# Binder chemistry at an acidic helix and hydrophobic loop of a nickel-responsive regulator

The target was a putative nickel-responsive regulator from Thermoprotei. The chosen site poses a mixed chemical problem: an acid-rich helix runs into a loop with exposed greasy side chains, and beside them lies a strand surface that carries an arginine. A binder must answer charge, polarity and hydrophobicity within one small footprint. The binder here was a helical miniprotein that met the site with two of its helices.

Target sequence: MKKPVKFGIYLPEDLARELGECMKITGIRKRSKIIQEALRLFIVEHRWKTVGKASGVIGVVYNHEVRGVDEALTDIQHEYLDIIVSTVHVHLDKEKCMLAIIVRGDTGRIKELLSNIMNIKGVLITRPMLLETS

Starting design: NDDRAVLSFAKNRIKFYRQLLRYAERRIARLSRSGGSGSSRGRRRRRRIKRHLRRIIRFLRQLKREAKARGFPKEMREINRLLKRAYRLLRRLQ

Predicted structure:
């Protein structure tokens, strides 16, 4: 049996509150358990084959009130014209927008795009969906 | 490669590039109104917009070659309209 790894994490206050609410809804009573479940999902969702080409969707939810987020998201799209097929942008409410990015092309470039979006200040959720690989 | 799939791909990319050109045009209009073309921040924004427009033009030209090879005349006309717009925007950034 390998020994467990222990470390602390920092959660913004609103995320910590949402975690507590999610624990009630799911019935998971230990924070470590729900975090493990979340990490397993994240790992599976980001497990892309090392094959050369893929087709899929990247879903993005972001707080459009964060200064510069719209420009950053637009600028990053210009850097990935080789793999972006289409985008859909929808206002969800006063603070949030959703951007759906249809991608087709080099898997490494798609992973790069995904990583760069996740690191933009104001991006709240980034969900890749692997639909087809070749 | 199925012509239906290639046509669908071309239509989606045309729509995407049109969206990016509209955004670039708004950015250019804001930059012109502010009169900030001489500032370092204004020069950096100008250079970035030029780079983005040149990339869009490159991909539009590639899409045009594909549309011509496949015989997609409606898409060819749309691509030509977008190329004209992109070149016009570049000239405004002189």

On the target, Asp70, Glu71, Asp75 and Glu79 supply the helix's negative charge, with Thr74, Gln77 and His78 among them. Leu81 and Ile84 form the greasy loop, and Val85, Ser86, Thr87 and Arg104 belong to the strands. All structures and binding outcomes described here came from a prediction model; none was measured in the laboratory.

## The acidic helix and the start of the loop

The first variant joined p.Tyr23Arg in binder helix 1 to p.His52Ser in helix 2. Predicted affinity decreased greatly. Tyr23 had packed against target Thr74, whereas Arg23 only grazed Thr74 and Gln77 and formed no salt bridge with the nearby acids. Ser52 kept contact with target His78 but lost Asp75. The smaller serine may have filled less of the interface, though the two edits were not separated.

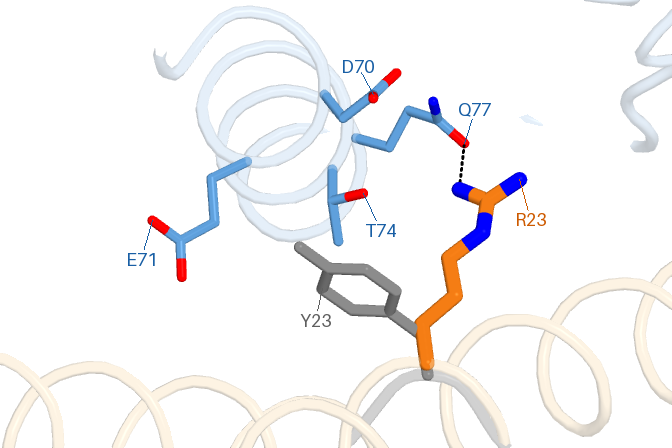
Close-up of p.Tyr23Arg near target Asp70, Glu71, Thr74 and Gln77, with the old side chain gray, the new one orange and the target's residues blue. Each close-up shows one of several predicted models, with close polar atoms joined by dashes; some don't hold up in repeat predictions, and the text doesn't count them.

Next, p.Arg13Leu in helix 1 was paired with p.His52Tyr in helix 2. This variant was expected to be a much weaker binder. In the starting design, Arg13 lay against target Val85, and His52 against Asp75 and His78. The variant's position on the target could not be modelled reliably, so its contacts offer no explanation, and neither edit can be singled out.

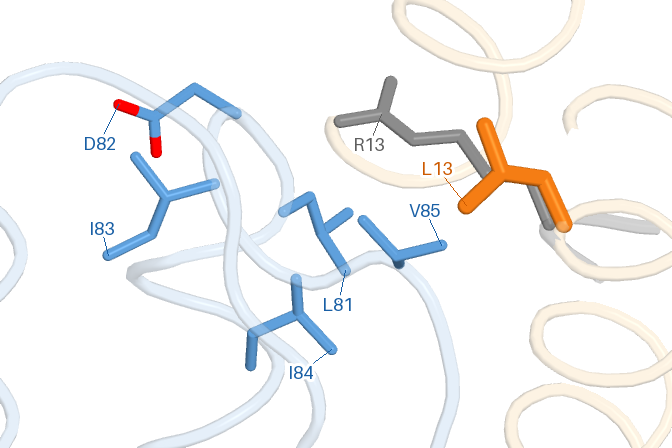
Close-up of p.Arg13Leu, with the variant laid onto the earlier design's pose, near target Leu81, Asp82, Ile83, Ile84 and Val85.

A single edit, p.Arg55Glu, changed helix 2 where it faces the end of the target's acidic helix. It was predicted to be damaging. Arg55 had hydrogen-bonded to the backbone of target His78 and Glu79, while sitting near the like-charged Arg109. Glu55 kept only a marginal contact with Leu81. A likely reason is that a negative side chain is poorly suited to a neighborhood containing Glu79 and Asp82.

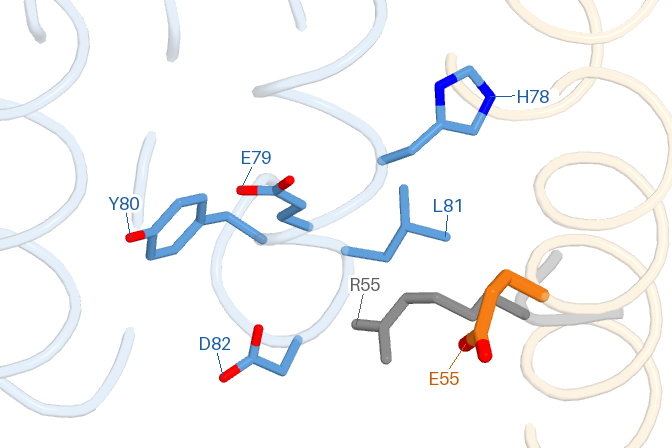
Close-up of p.Arg55Glu near target His78, Glu79, Tyr80, Leu81 and Asp82.

## The strand arginine and the greasy loop

At the strand end of helix 1, the edit was p.Phe9Glu. Computed binding went up, and the variant became the working design. Phe9 had packed on target Val85 and Arg104; Glu9 still touched Val85 and formed a salt bridge with Arg104. The opposite charges plausibly account for the gain.

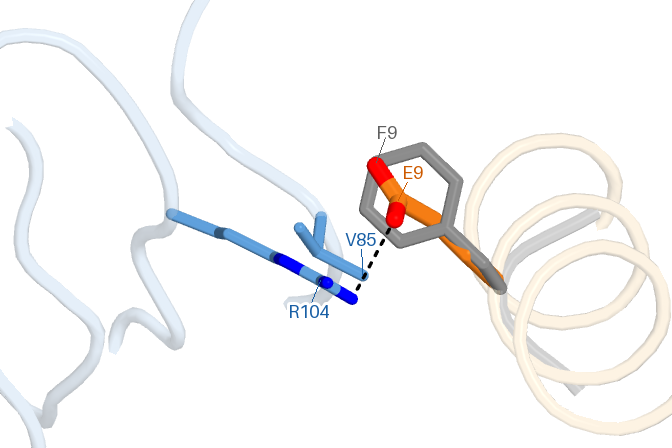
Close-up of p.Phe9Glu near target Val85 and Arg104.

Further along helix 1, p.Phe16Met was tried alone. Predicted affinity decreased greatly against the working design. Phe16 had packed on target Gln77, Leu81, Ile84 and Thr87. Met16 held Leu81 and Ile84 and reached Ser86, but gave up Gln77 and Thr87. Nearby, binder Arg13 lost a hydrogen bond to the Leu81 backbone and came close to the like-charged Arg104, while binder Tyr17 gained packing on Leu81. The loss of an aromatic ring is a reasonable explanation.

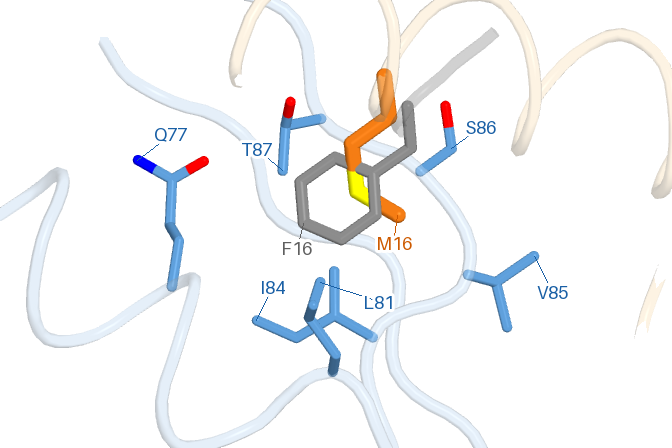
Close-up of p.Phe16Met near target Gln77, Leu81, Ile84, Val85, Ser86 and Thr87.

Position 55 was then revisited with p.Arg55Ser, which was predicted to be tolerated, with binding about unchanged. Ser55 lost the hydrogen bonds to the backbone of target His78 and Glu79, and only brushed His78 and Leu81. It also removed a positive charge from the vicinity of Arg109, which may have offset the lost contacts.

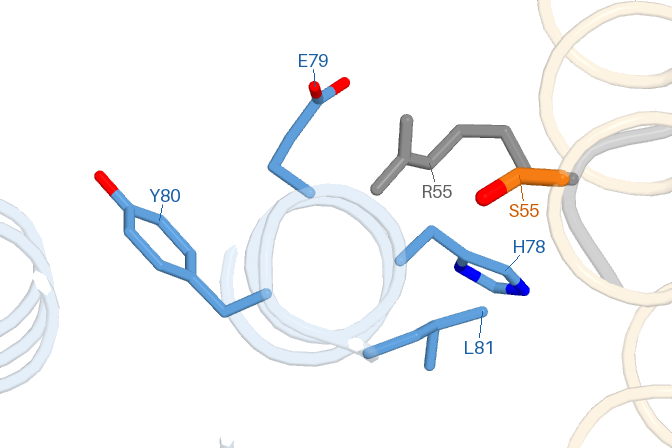
Close-up of p.Arg55Ser near target His78, Glu79, Tyr80 and Leu81.

Another variant combined p.Phe16Met with p.Arg55Val. It was expected to be a much weaker binder than the working design. Met16 made the same contacts as it had alone, and Val55 packed on target Leu81 in place of the arginine's hydrogen bonds. Binder Arg13 lost its hydrogen bonds to the backbone of Leu81 and Ile84 and its packing on Val85, although binder Leu20 gained Leu81. Since p.Phe16Met alone had already caused a large drop, it probably contributed here; the effect of Val55 remains unclear.

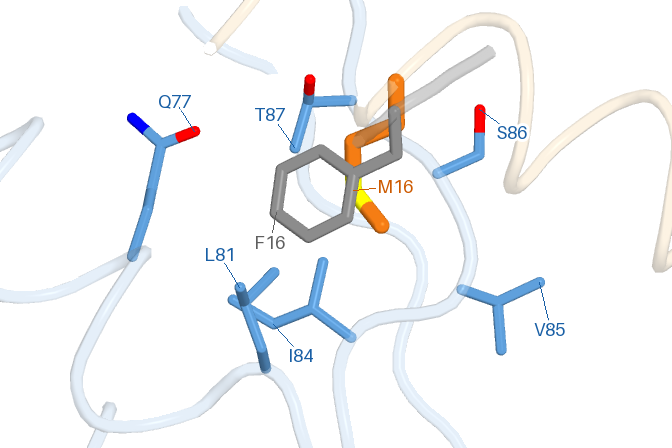
Close-up of p.Phe16Met, from the variant that also carried p.Arg55Val, near target Gln77, Leu81, Ile84, Val85, Ser86 and Thr87.

## Helix 2 against the acids, and the neighboring strand

In helix 2, p.Arg48Lys was combined with p.His52Tyr. The pair was predicted to be advantageous and was carried into the working design. Lys48 kept a salt bridge with target Asp75 but not the one Arg48 had made with Glu71. Tyr52 packed on the same residues as His52, Asp75 and His78. These contacts alone do not explain the gain, though tyrosine's larger aromatic side chain may have helped. The same p.His52Tyr edit had appeared in the failed pairing with p.Arg13Leu, which casts suspicion on Leu13 without proving it harmful.

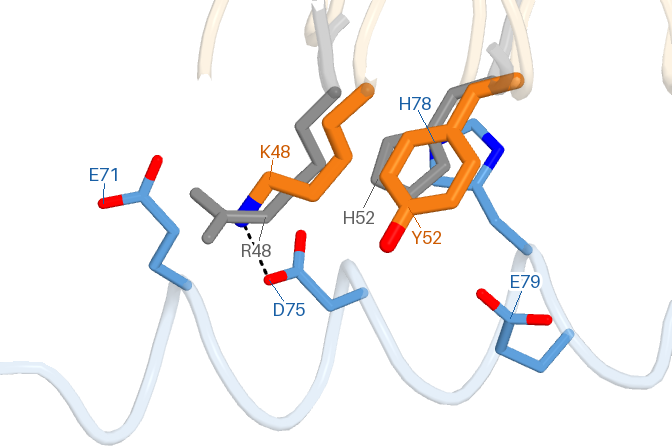
Close-up of p.Arg48Lys + p.His52Tyr near target Glu71, Asp75, His78 and Glu79.

Two helix 1 edits followed together, p.Glu9Tyr + p.Arg27Lys. Computed binding went down. Tyr9 packed on target Val85 and Arg104 but could not keep the salt bridge to Arg104. Lys27 retained its salt bridge with Glu71 and lost the one with Asp75, while binder Arg13 lost a hydrogen bond to the Ile84 backbone. Weaker charge pairing is a plausible cause, but the share of each edit is unknown.

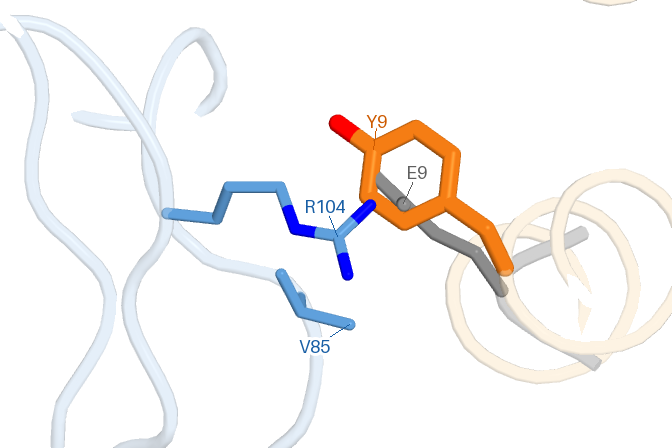
Close-up of p.Glu9Tyr near target Val85 and Arg104.

The variant p.Asn12Arg + p.Arg51Asp altered both helices. It was predicted to be severely damaging. Arg12 packed on target Ser86, where Asn12 had made only slight contact with Val85 and Ser86. Asp51 held no steady contact, losing the salt bridge between Arg51 and Glu79. Binder Arg13 also lost its hydrogen bond to the Leu81 backbone and moved near Arg104, while binder Arg55 packed on Glu79. Placing an acid in this acidic region was probably unfavorable, but Arg12 may have contributed too.

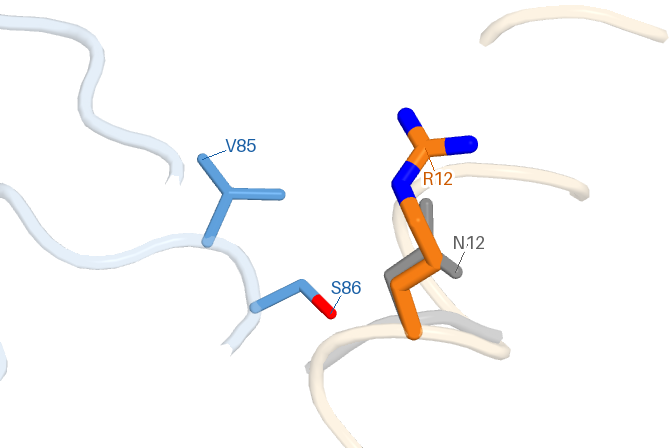
Close-up of p.Asn12Arg near target Val85 and Ser86.

With p.Tyr52Thr, position 52 was tested by itself. Predicted affinity fell by a large margin. Thr52 still packed on target His78 but no longer on Asp75. The smaller, non-aromatic side chain presumably covered less of the target helix.

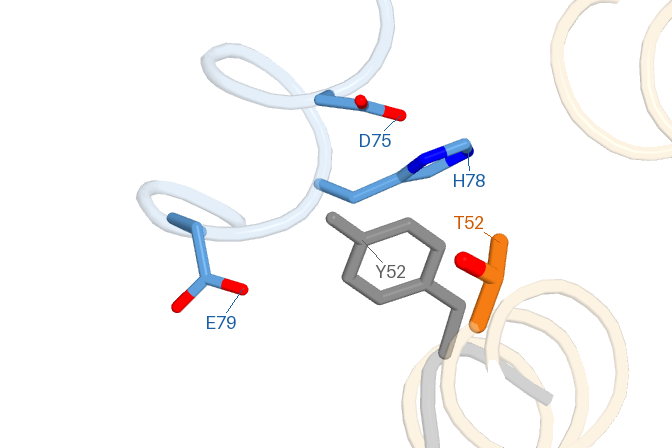
Close-up of p.Tyr52Thr near target Asp75, His78 and Glu79.

## Around His78 and back to the loop

Helix 1 next received p.Asn12Ala + p.Ala24Asp. The variant was expected to be a stronger binder and became the working design. Ala12 kept the same slight contact with target Val85 and Ser86. Asp24 hydrogen-bonded to and packed on His78, which Ala24 had not steadily touched. Binder Tyr52 also gained a hydrogen bond and packing on Glu79, and binder Tyr17 packed on Leu81, while Arg27 lost its packing on Glu71. The new polar contact with His78 may explain the gain, but the edits came as a pair.

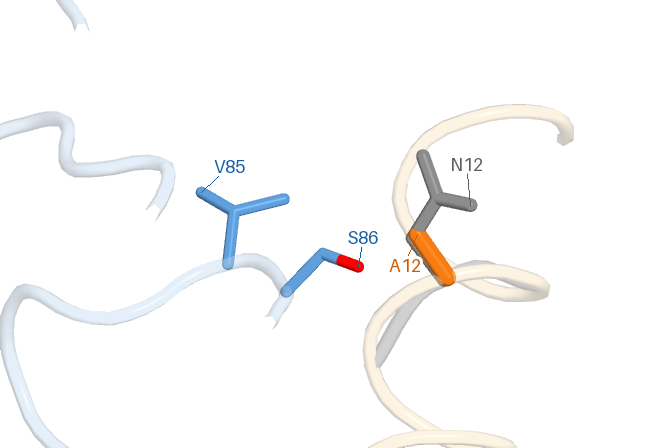
Close-up of p.Asn12Ala near target Val85 and Ser86.

On the loop-facing side of helix 1, p.Phe16Gln was joined to p.Leu20Phe. Computed binding went down sharply. Gln16 packed on target Ser86 and hydrogen-bonded to Thr87, including its backbone, but lost Gln77, Leu81 and Ile84. Phe20 spread over Thr74, Gln77, His78 and Leu81. Elsewhere in the binder, Arg55 gained a salt bridge with Asp82, Gln19 lost its hydrogen bond to Thr87, and Ile56 lost His78. A polar side chain was probably a poor substitute for Phe16 beside the greasy loop, although Phe20 could also have played a part.

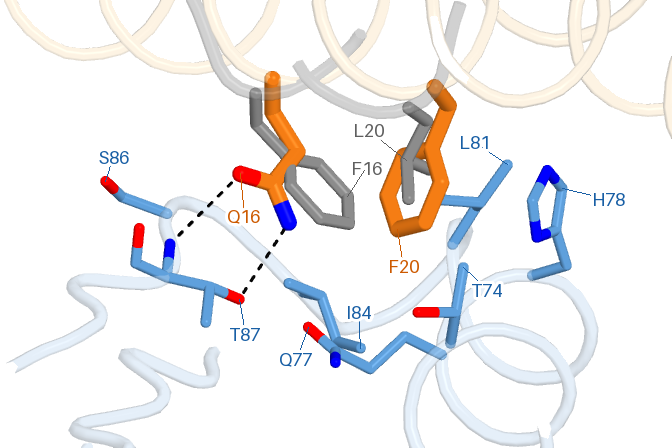
Close-up of p.Phe16Gln + p.Leu20Phe near target Thr74, Gln77, His78, Leu81, Ile84, Ser86 and Thr87.

The pair p.Glu9Gln + p.Arg51Tyr removed a charge from each helix. It was predicted to leave binding about unchanged. Gln9 lost the salt bridge with target Arg104 and touched it only lightly; Tyr51 likewise gave up the salt bridge with Glu79 for a glancing contact. The contacts do not show why these losses cost so little. Together, at least, neutral polar side chains appeared acceptable.

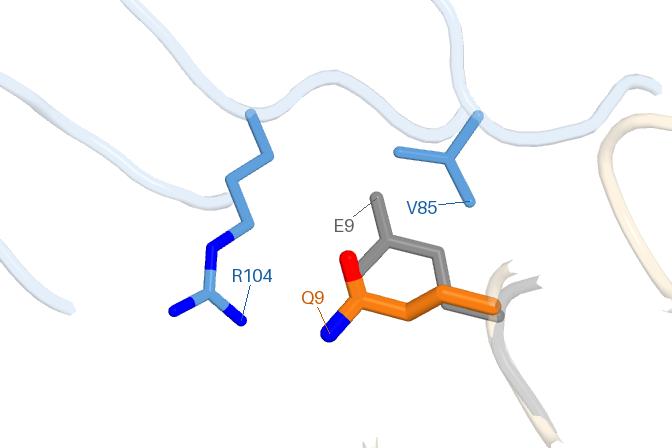
Close-up of p.Glu9Gln near target Val85 and Arg104.

Position 24 was isolated by p.Asp24Met. The edit was predicted to be damaging. Met24 still packed on target His78 but lost the hydrogen bond. Binder Arg27 regained packing on Glu71, while Lys48 lost its salt bridge with that residue. Methionine's inability to replace aspartate's polar contact is the likeliest reason.

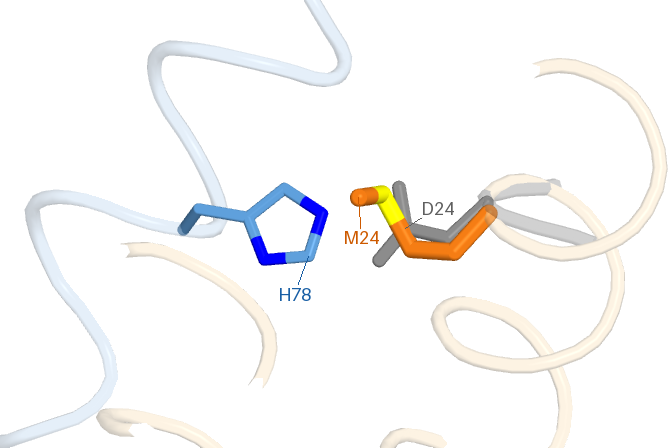
Close-up of p.Asp24Met near target His78.

Finally, p.Phe16Ile was combined with p.Asp24Gln. Predicted affinity decreased. Ile16 kept only target Thr87 from the contacts of Phe16, whereas Gln24 preserved both the hydrogen bond and the packing on His78. Binder Leu20 gained Gln77 and Leu81, but Gln19 lost its hydrogen bond to Thr87 and Lys48 its salt bridge with Glu71. The smaller, non-aromatic Ile16 is therefore the likelier culprit, though Gln24 was not tested alone.

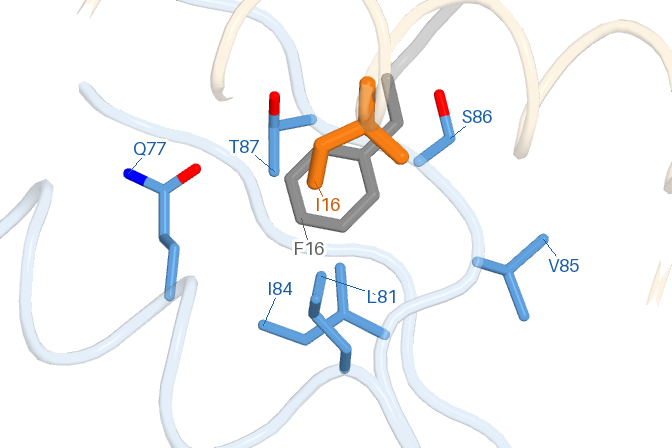
Close-up of p.Phe16Ile near target Gln77, Leu81, Ile84, Val85, Ser86 and Thr87.

## The final design and what the site favors

The best design overall was the variant carrying p.Phe9Glu, p.Asn12Ala, p.Ala24Asp, p.Arg48Lys and p.His52Tyr. It was predicted to bind far more strongly than the starting design.

Final design: NDDRAVLSEAKARIKFYRQLLRYDERRIARLSRSGGSGSSRGRRRRRKIKRYLRRIIRFLRQLKREAKARGFPKEMREINRLLKRAYRLLRRLQ

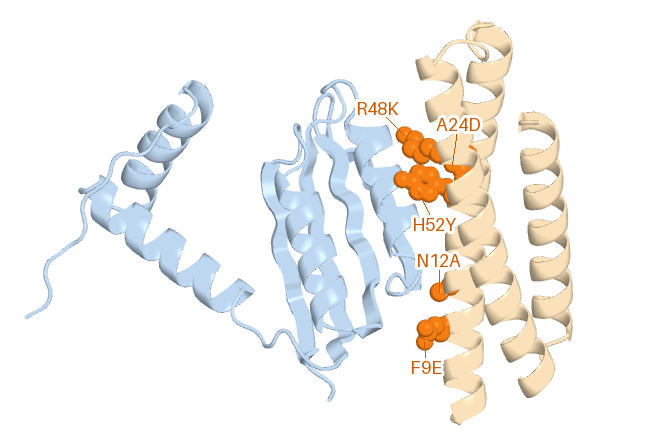
The whole final complex, with the target pale blue, the binder pale orange and the side chains that differ from the start shown as orange spheres.

The predictions favored an aromatic side chain at binder position 16, against target Gln77, Leu81, Ile84 and Thr87. Methionine alone caused a large loss, and the variants with glutamine or isoleucine also fell, though each carried a second edit. Position 52 favored tyrosine over the target helix: threonine alone was strongly unfavorable, and serine appeared in another failed pair.

Near target His78, position 24 favored a side chain able to hydrogen-bond. Aspartate was better than methionine, and glutamine kept the contact, but its own effect is unresolved. At position 9, glutamate suited Arg104 better than phenylalanine; glutamine seemed acceptable alongside another edit, so the salt bridge may help without being essential.

Against the target's acids, the final model used basic residues at positions 27, 48 and 51. Lysine at 48 was compatible with a gain, lysine at 27 appeared in a weaker pair, and tyrosine at 51 in a tolerated one. Acidic replacements facing this region looked risky: glutamate at 55 was damaging alone, while aspartate at 51 was part of a much weaker pair. Serine at 55 was tolerated, so arginine there seemed replaceable. Tyrosine at 23 and arginine at 13 are sensibly kept, but their replacements were never tested alone.

In short, the predictions favor aromatic bulk at 16 and 52, a hydrogen-bonding side chain at 24, an acid opposite Arg104, and no added negative charge near Glu79.